A binder for this site on the DUF1617 domain-containing protein from Oceanobacillus faced a mixed surface. It had to cover aliphatic and aromatic side chains on the target's helices, accommodate the charged groups among them, and meet a loop rich in acidic and small polar residues. Every structure and binding outcome here came from computation, and nothing was measured.

Target sequence: MIRIQNKYLKEAAEFLQNNLLLKGKQNIHRMRLVNAMLAYNAKIAEEELTLIKEYAEKNDDGEIIKSESDGVLISDINAFNQEYKDLLEEFYILNNPNLEEAILTIADSLSNYEESLSGKEAEMHYYLYNAFNGEISGFNEEVTSNE

Starting minibinder, 87 residues: MSEEDKKIAKEIERLIKELAENFGKPEAKEIEKKALKLIYELKERTPSPGALFFAANVSHALKKAKDGEDFLEQTRDAKSILFGKYL

Here is the predicted structure of the unmutated complex.
């Protein structure tokens, strides 16, 4: 099962879109996955708004109070921060059968990646390689195709 | 992320540094308002999580931090979540 933590979804999608050299049908399949990841990332942004509404200080009419600087006031910042961090540590699960060819294309492209990488791009490639190839390579004891 | 989004992000970071430099001074209220306006604008342009979380932590730290250095420390994680790729 391929899983990407929610906190990495934006950068992961951007890496897959910008750093993988794909054309034709492979590009179309890659973009289906990129678009699915970005759509899920937008859902996480809506859940952030829901947490703000839950934790924001409210007036007697139930409306969120704004400071003079137009800031939202949070009554329990530690609880709010913990719930938000928990949300970001949860996983987006790649289990859509319509994305199976995109997943295989991306796993192959990540394994055969030939460009020099440093810094955050190197970290993202490493993360994505293990996420996509872990189920295909030595992480799944039934079948190992890349080692 | 567009070039305009990157410019907005850089201006937000500049304003956060300015908040730390003016921590506890009357000027900080206007700087906070400018920073929050840009954070909300970035949220409107790109439906990506982190903007509201960062904005809430900035406002909280301006009230609770001991000084500008502590303000930067208290907002560091939320800033990294929002700006990790282009900062």
């Amino acid at each position: 099962m391929i899983r990407i933590q929610n906190k990495y979804l934006k950068e992961a999608a951007e890496f897959l879109q910008n750093n993988l050299l794909l054309k034709g049908k492979q590009n179309i399949h890659r973009m289906r996955l990129v678009n699915a990841m970005l759509a899920y990332n937008a859902k996480i942004a809506e859940e952030e708004l829901t947490l703000i509404k839950e934790y924001a200080e409210k007036n007697d009419d139930g409306e969120i109070i704004k400071s003079e600087s137009d800031g939202v006031l949070i009554s329990d910042i530690n609880a709010f921060n913990q719930e938000y961090k928990d949300l970001l540590e949860e996983f987006y699960i790649l289990n859509n059968p319509n994305l199976e060819e995109a997943i295989l294309t991306i796993a192959d492209s990540l394994s055969n990646y030939e460009e020099s990488l440093s810094g955050k791009e190197a970290e993202m490639h490493y993360y994505l390689y293990n996420a996509f190839n872990g189920e295909i390579s030595g992480f799944n004891e039934e079948v190992t195709s890349n080692e | 992320m567009s070039e305009e989004d990157k410019k907005i992000a850089k201006e937000i970071e500049r304003l956060i540094k300015e908040l730390a430099e003016n921590f506890g001074k009357p000027e900080a209220k206007e700087i906070e308002k400018k920073a929050l306006k840009l954070i909300y604008e970035l949220k409107e342009r790109t439906p990506s999580p982190g903007a509201l979380f960062f904005a809430a932590n900035v406002s909280h730290a301006l009230k609770k931090a001991k000084d500008g250095e502590d303000f930067l420390e208290q907002t560091r994680d939320a800033k990294s979540i929002l700006f990790g790729k282009y900062l």

Each step altered the working design, the best so far, and substitutions were carried forward only when predicted binding improved.

## Step 1: E32D and F53W

E32D shortened Glu32 in binder helix 2, which hydrogen-bonded to target Ser69. F53W enlarged Phe53 in helix 3, which lay against target Phe80, Asn81 and Tyr84. Set against the working design, the variant was indistinguishable in predicted binding. Asp32 kept the hydrogen bond, while Trp53 reached target Lys85 and Leu88 but lost a backbone bond to target Glu48. Gains and losses may have cancelled.

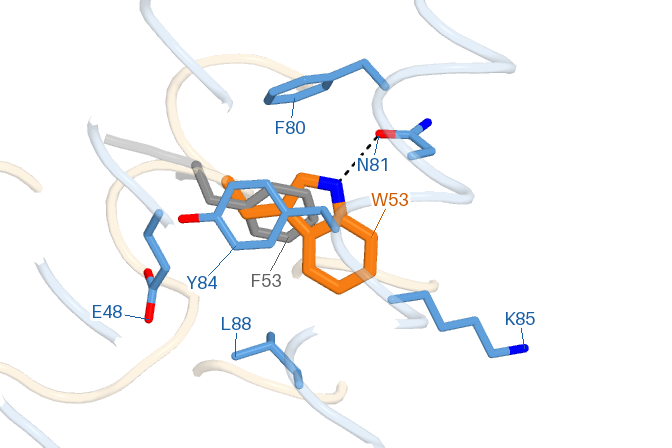
F53W, with the old side chain gray, the new one orange, and target Glu48, Phe80, Asn81, Tyr84, Lys85 and Leu88 blue. Each close-up shows one of several predicted models, with close polar atoms joined by dashes; the description keeps to bonds found in a majority of the models.

## Step 2: F53W

F53W alone replaced the ring resting on target Phe80, Asn81 and Tyr84. This binder was predicted to engage the target about as tightly as the working design. The indole again reached farther and hydrogen-bonded to target Asn81, but binder Pro49 left target Ile44 and Ala45. The larger ring apparently gained contact at the neighbouring loop's expense.

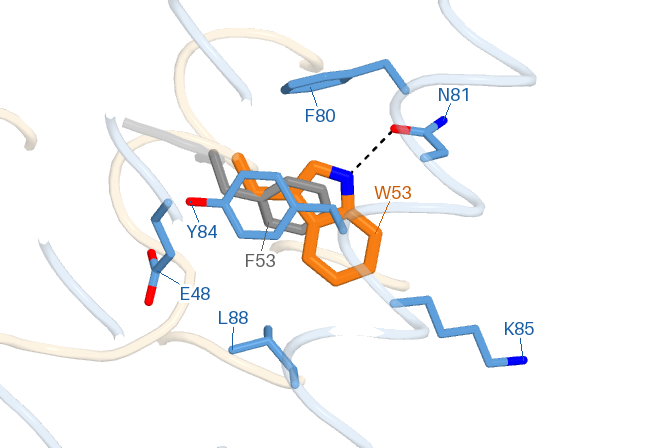
F53W among target Glu48, Phe80, Asn81, Tyr84, Lys85 and Leu88.

## Step 3: M1L and S59D

M1L changed the binder's first residue, which brushed target Lys10 and Glu14, and S59D changed a helix 3 serine that grazed target Gly71 and Val72. Afterwards, the modelled hold was far looser. The binder shifted, losing polar links to target Glu68 and Ser69. A carboxylate may have been unwelcome beside this acidic loop, although its effect was not isolated.

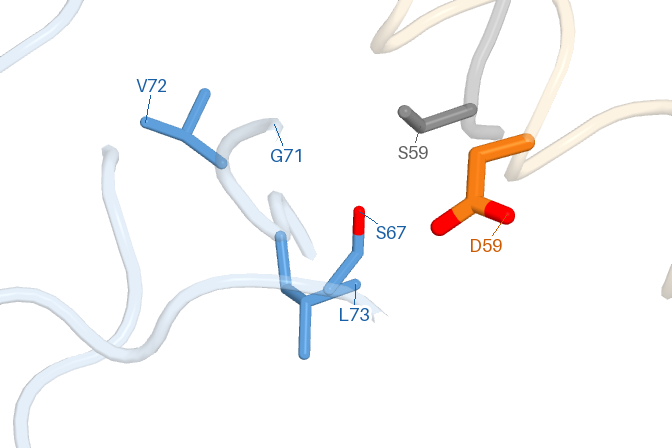
S59D beside target Ser67, Gly71, Val72 and Leu73.

## Step 4: K29Y and D77G

K29Y replaced a helix 2 lysine paired with target Glu68, and D77G a helix 4 aspartate paired with target Lys85. Predicted binding was far inferior, and the binder could not be placed reliably. Removing both salt bridges could have been responsible, as could glycine's tendency to destabilize helices.

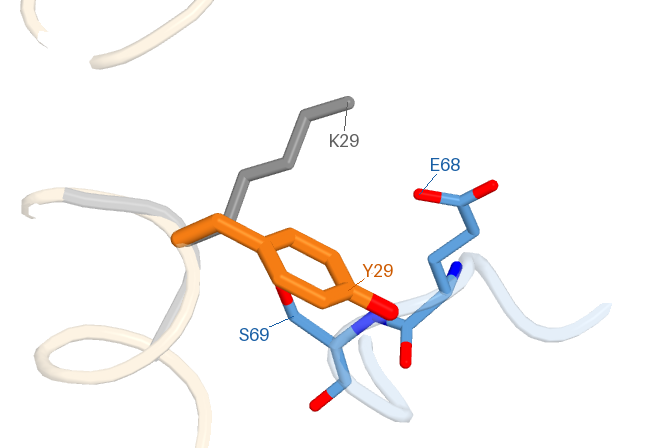
K29Y near target Glu68 and Ser69, with the variant laid onto the earlier design's pose.

## Step 5: F53Y

F53Y added a hydroxyl to the ring facing target Phe80, Asn81 and Tyr84. The resulting binder was expected to engage about as tightly as the working design. Its contacts were unchanged, suggesting that the hydroxyl found room but no useful partner.

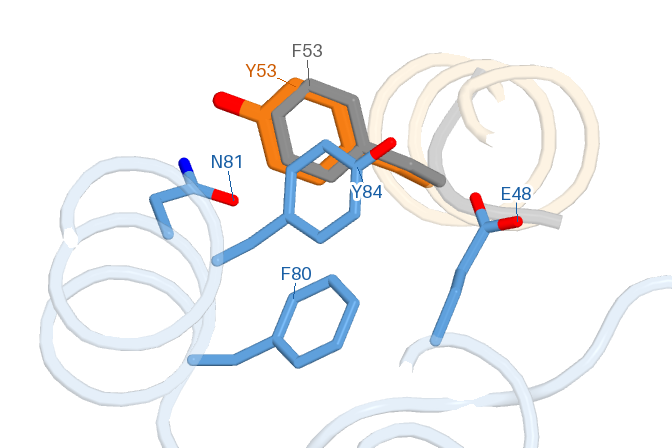
F53Y with target Glu48, Phe80, Asn81 and Tyr84.

## Step 6: L52V

L52V shortened a helix 3 leucine nestled against target Glu48, Leu49 and Ile52. After this substitution, the computed hold was looser. Valine no longer reached target Leu49, and binder Ala56 lost contact with target Ile74. Leucine's extra reach probably helped seat the helix, showing how two similarly greasy residues could differ in fit.

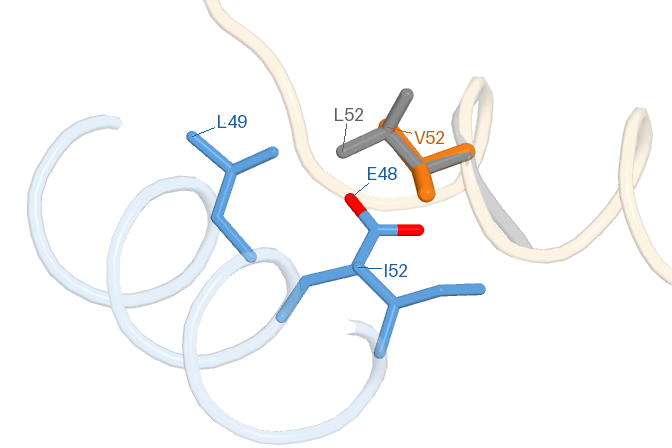
L52V against target Glu48, Leu49 and Ile52.

## Step 7: F53M

F53M exchanged the ring on target Phe80, Asn81 and Tyr84 for a flexible thioether chain. Predicted binding could not be distinguished from the working design's. Methionine covered the same residues plus target Lys85, so this patch seemed to accept hydrophobic bulk without requiring aromaticity.

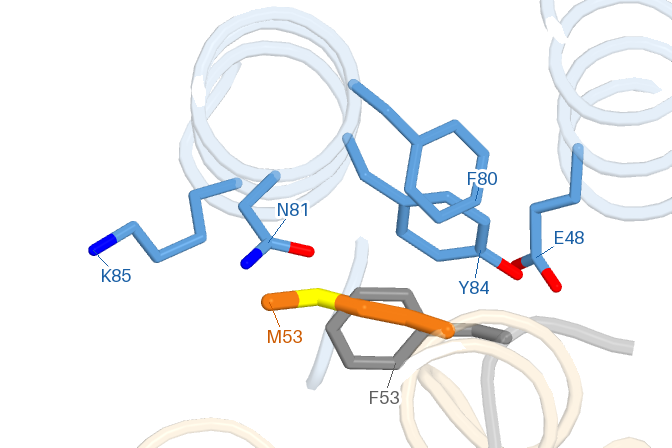
F53M among target Glu48, Phe80, Asn81, Tyr84 and Lys85.

## Step 8: K33P and S59P

K33P replaced a helix 2 lysine resting on target Ser69, and S59P the serine skirting target Gly71 and Val72. This binder was predicted to engage far less tightly, and no dependable arrangement emerged. Proline lacks the amide hydrogen that helical bonding requires, so either substitution could have distorted its helix.

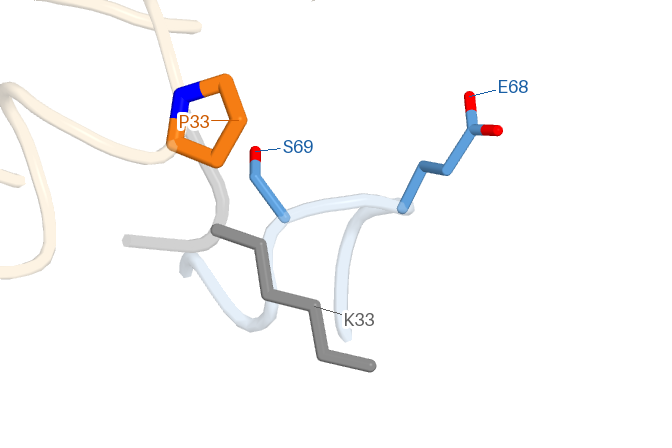
K33P beside target Glu68 and Ser69.

## Step 9: S59V

S59V made the serine near target Gly71 and Val72 nonpolar. The modelled hold remained about as tight as the working design's. Valine settled against target Gly71, while binder Lys29 lost its backbone bond to target Ser69, perhaps an even trade.

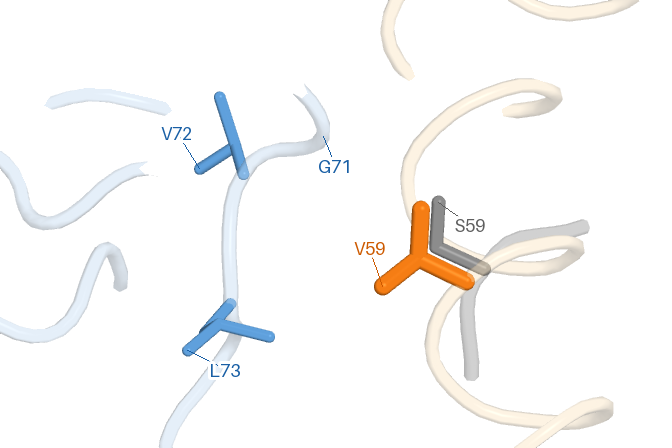
S59V near target Gly71, Val72 and Leu73.

## Step 10: H60R

H60R replaced the helix 3 histidine lying on target Ile77. Compared with the working design, predicted binding was far inferior. There was no trustworthy complex to explain why, though a long, charged side chain may have fitted poorly against this hydrophobic spot.

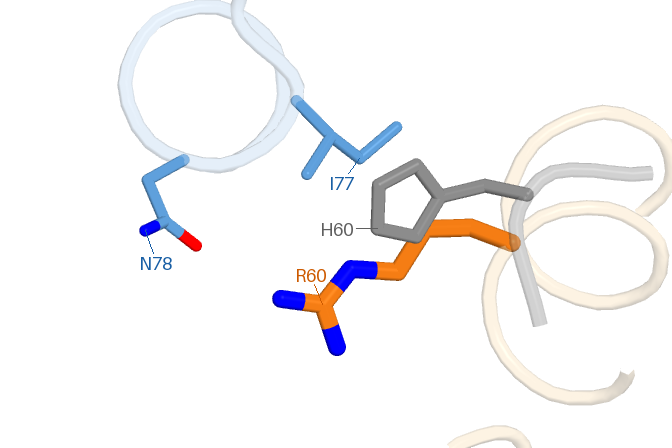
H60R near target Ile77 and Asn78.

## Step 11: K29I and A51Y

K29I removed the lysine salt-bridged to target Glu68, and A51Y enlarged a helix 3 alanine that scarcely met target Glu48. The binder bearing both was predicted to engage more tightly and became the working design. Ile29 leaned on target Glu68 and kept the backbone bond to target Ser69, while Tyr51 only brushed target Lys10 and Glu48. The salt bridge thus seemed dispensable, but the contacts did not explain the gain, and neither substitution could be credited alone.

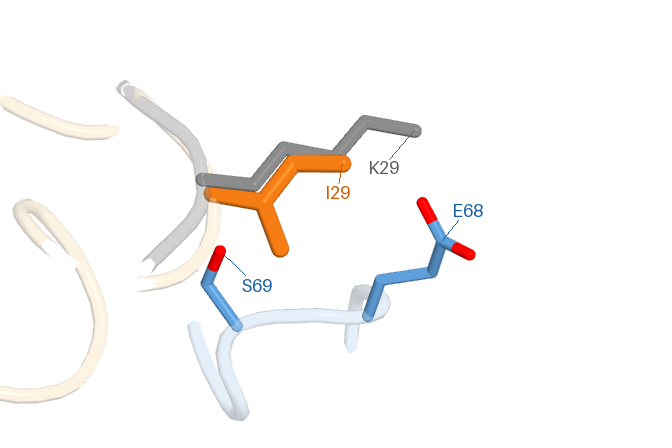
K29I beside target Glu68 and Ser69.

## Step 12: I29K and A56S

I29K restored lysine where isoleucine touched target Glu68, and A56S added a hydroxyl to the helix 3 alanine against target Ile74. Afterwards, the computed hold was far looser, with no reliable placement. Lysine had been tolerated in the starting design, so burying a polar group at binder position 56 was the likelier, though unproven, cause.

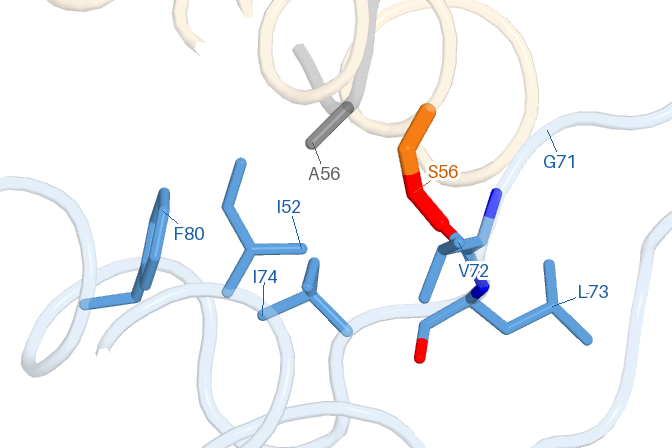
A56S among target Ile52, Gly71, Val72, Leu73, Ile74 and Phe80.

## Step 13: H60S

H60S shrank the histidine on target Ile77. The variant's predicted binding was indistinguishable from the working design's. Serine retained that contact, and binder Lys64 gained a hydrogen bond to the backbone of target Ser75, suggesting that the imidazole was replaceable.

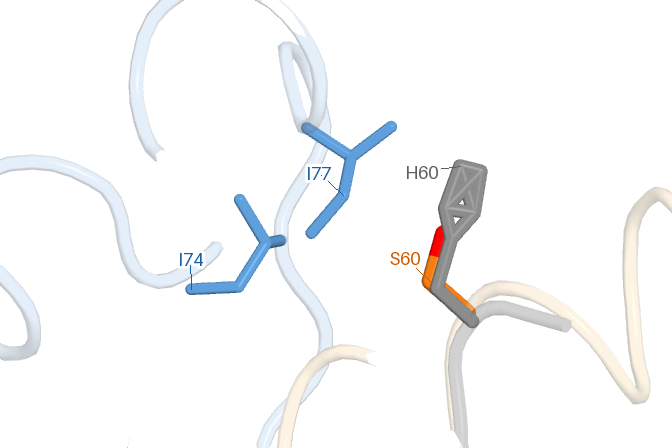
H60S with target Ile74 and Ile77.

## Step 14: F53W and S59M

F53W enlarged the ring on target Phe80, Asn81 and Tyr84, while S59M lengthened the serine beside target Gly71 and Val72. This binder was expected to engage far less tightly. Met59 pressed on target Gly71 and Leu73, and binder Ile29 lost its backbone bond to target Ser69. Since F53W had been neutral in the starting design, methionine crowding the target loop was a plausible explanation.

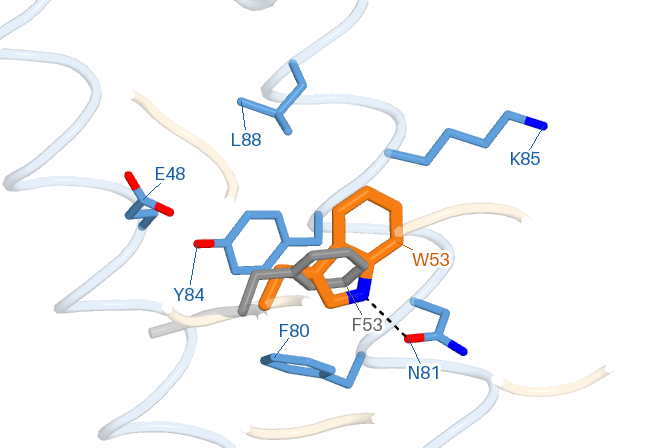
F53W facing target Glu48, Phe80, Asn81, Tyr84, Lys85 and Leu88.

## Step 15: N57S and Y86R

N57S shortened a helix 3 asparagine hydrogen-bonded to target Asn81, and Y86R replaced a helix 4 tyrosine that grazed target Tyr8, Glu11 and Glu123. The modelled hold became much looser. Neither new residue found a lasting partner, the binder shifted, and its Asp77 lost the salt bridge to target Lys85. The asparagine may have helped align the helices, but the two effects could not be separated.

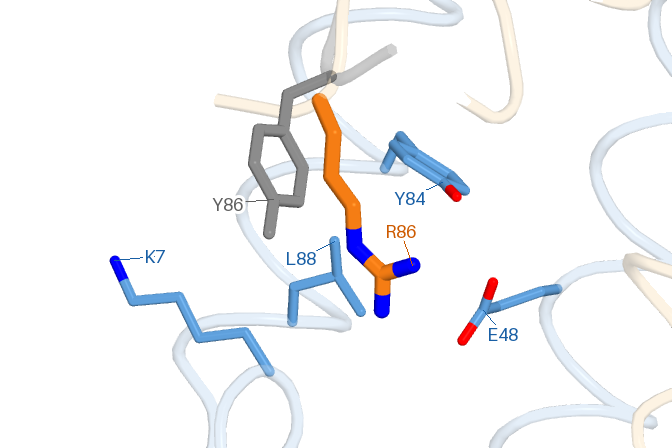
Y86R with target Lys7, Glu48, Tyr84 and Leu88, the old binder laid onto the new pose.

## Step 16: S48L

S48L replaced a serine, in the binder loop before helix 3, that hydrogen-bonded to target Asn41. Predicted binding was superior, and the substitution joined the working design. Leu48 lay against target Lys10. In addition, binder Lys85 met target Lys7 and formed a salt bridge with target Glu11, while the backbone of binder Tyr86 bonded to target Lys10. A lysine's methylene groups offer nonpolar surface, which leucine probably exploited while helping helix 4 settle nearby.

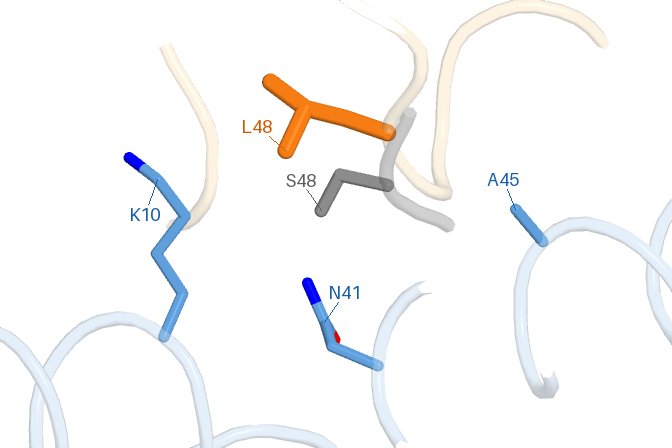
S48L near target Lys10, Asn41 and Ala45.

## Step 17: H60N

H60N replaced a histidine that now bonded to the backbone of target Ile74 as well as touching target Ile77. This binder was predicted to engage about as tightly as the working design. Asparagine preserved both interactions, its amide apparently standing in for a ring nitrogen.

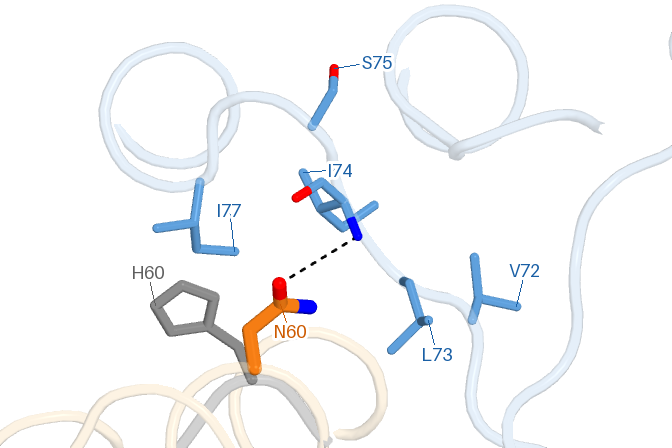
H60N beside target Val72, Leu73, Ile74, Ser75 and Ile77.

## Step 18: S59T and I81F

S59T added a methyl to the serine near target Gly71 and Val72, and I81F enlarged a helix 4 isoleucine on target Leu88. Afterwards, the computed hold was looser. Thr59 touched target Gly71 and Phe81 reached target Lys7, but binder Lys85 lost that lysine and binder Asp77 lost its salt bridge. Because similarly shaped valine had been tolerated at position 59, disturbance of helix 4 by the ring seemed more likely.

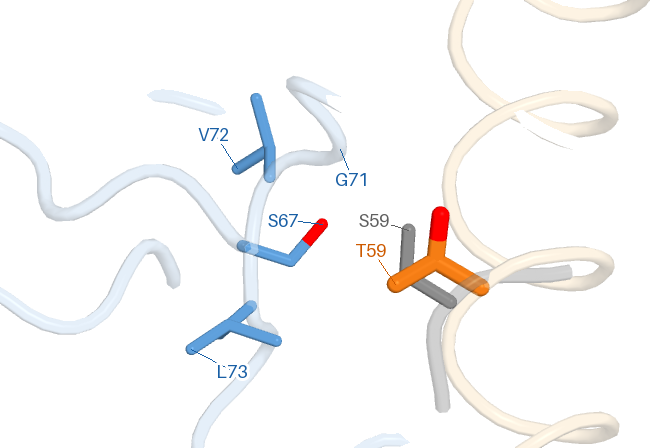
S59T near target Ser67, Gly71, Val72 and Leu73.

## Step 19: K43W and F53W

K43W replaced a helix 2 lysine with no persistent target partner, and F53W the ring on target Phe80, Asn81 and Tyr84. Predicted binding was far inferior to the working design's. Trp43 reached target Leu49 and Trp53 spread to target Lys85 and Leu88, but the backbone bonds from binder Gly50 to target Tyr84 and binder Leu52 to target Glu48 disappeared. Together, the indoles may have levered the start of helix 3 out of position.

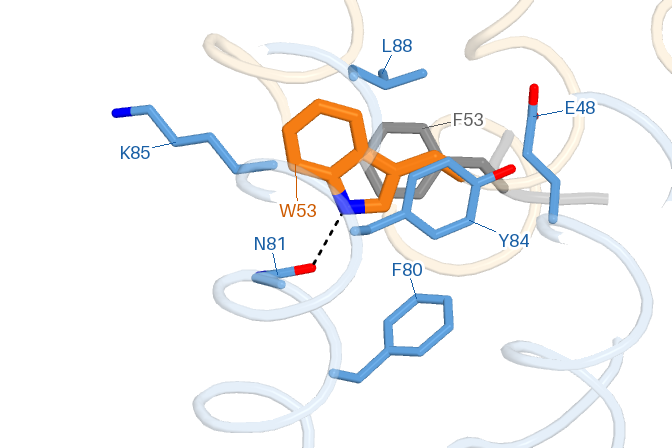
F53W against target Glu48, Phe80, Asn81, Tyr84, Lys85 and Leu88.

## What the predictions favored

The best design carried K29I, S48L and A51Y, and its predicted binding was far better than the starting design's.

Final sequence: MSEEDKKIAKEIERLIKELAENFGKPEAIEIEKKALKLIYELKERTPLPGYLFFAANVSHALKKAKDGEDFLEQTRDAKSILFGKYL

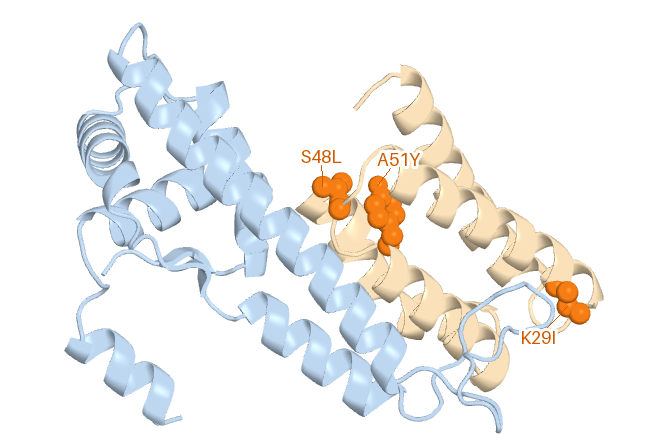
The final complex, with the target pale blue, the binder pale orange, and the K29I, S48L and A51Y side chains as orange spheres.

The predictions favored a hydrophobic centre, with binder Leu52 reaching target Leu49 and Ile52, and a sizeable residue at position 53 covering target Phe80 and Tyr84. Phenylalanine, tyrosine, methionine and tryptophan served comparably when compared singly. Alongside, binder Pro49 lay on the target helix, and the backbone from Gly50 into helix 3 bonded to target Glu48 and Tyr84.

Around that centre, the models favored binder Leu48 against target Lys10, and Ile29 together with Tyr51. The best binder also kept Asn57 bonded to target Asn81, Asp77 paired with target Lys85, Ile81 on target Leu88, and its own Lys85 paired with target Glu11. Binder position 60 accepted histidine, serine or asparagine, and position 59 serine or valine.

The clearest things to avoid were valine at binder position 52 and arginine at 60. Paired substitutions argued more tentatively against helical prolines or glycine, polarity at 56, charge or length at 59, and extra aromatic bulk at 43 or 81. New contacts seldom improved predicted binding when they displaced those already seating the binder.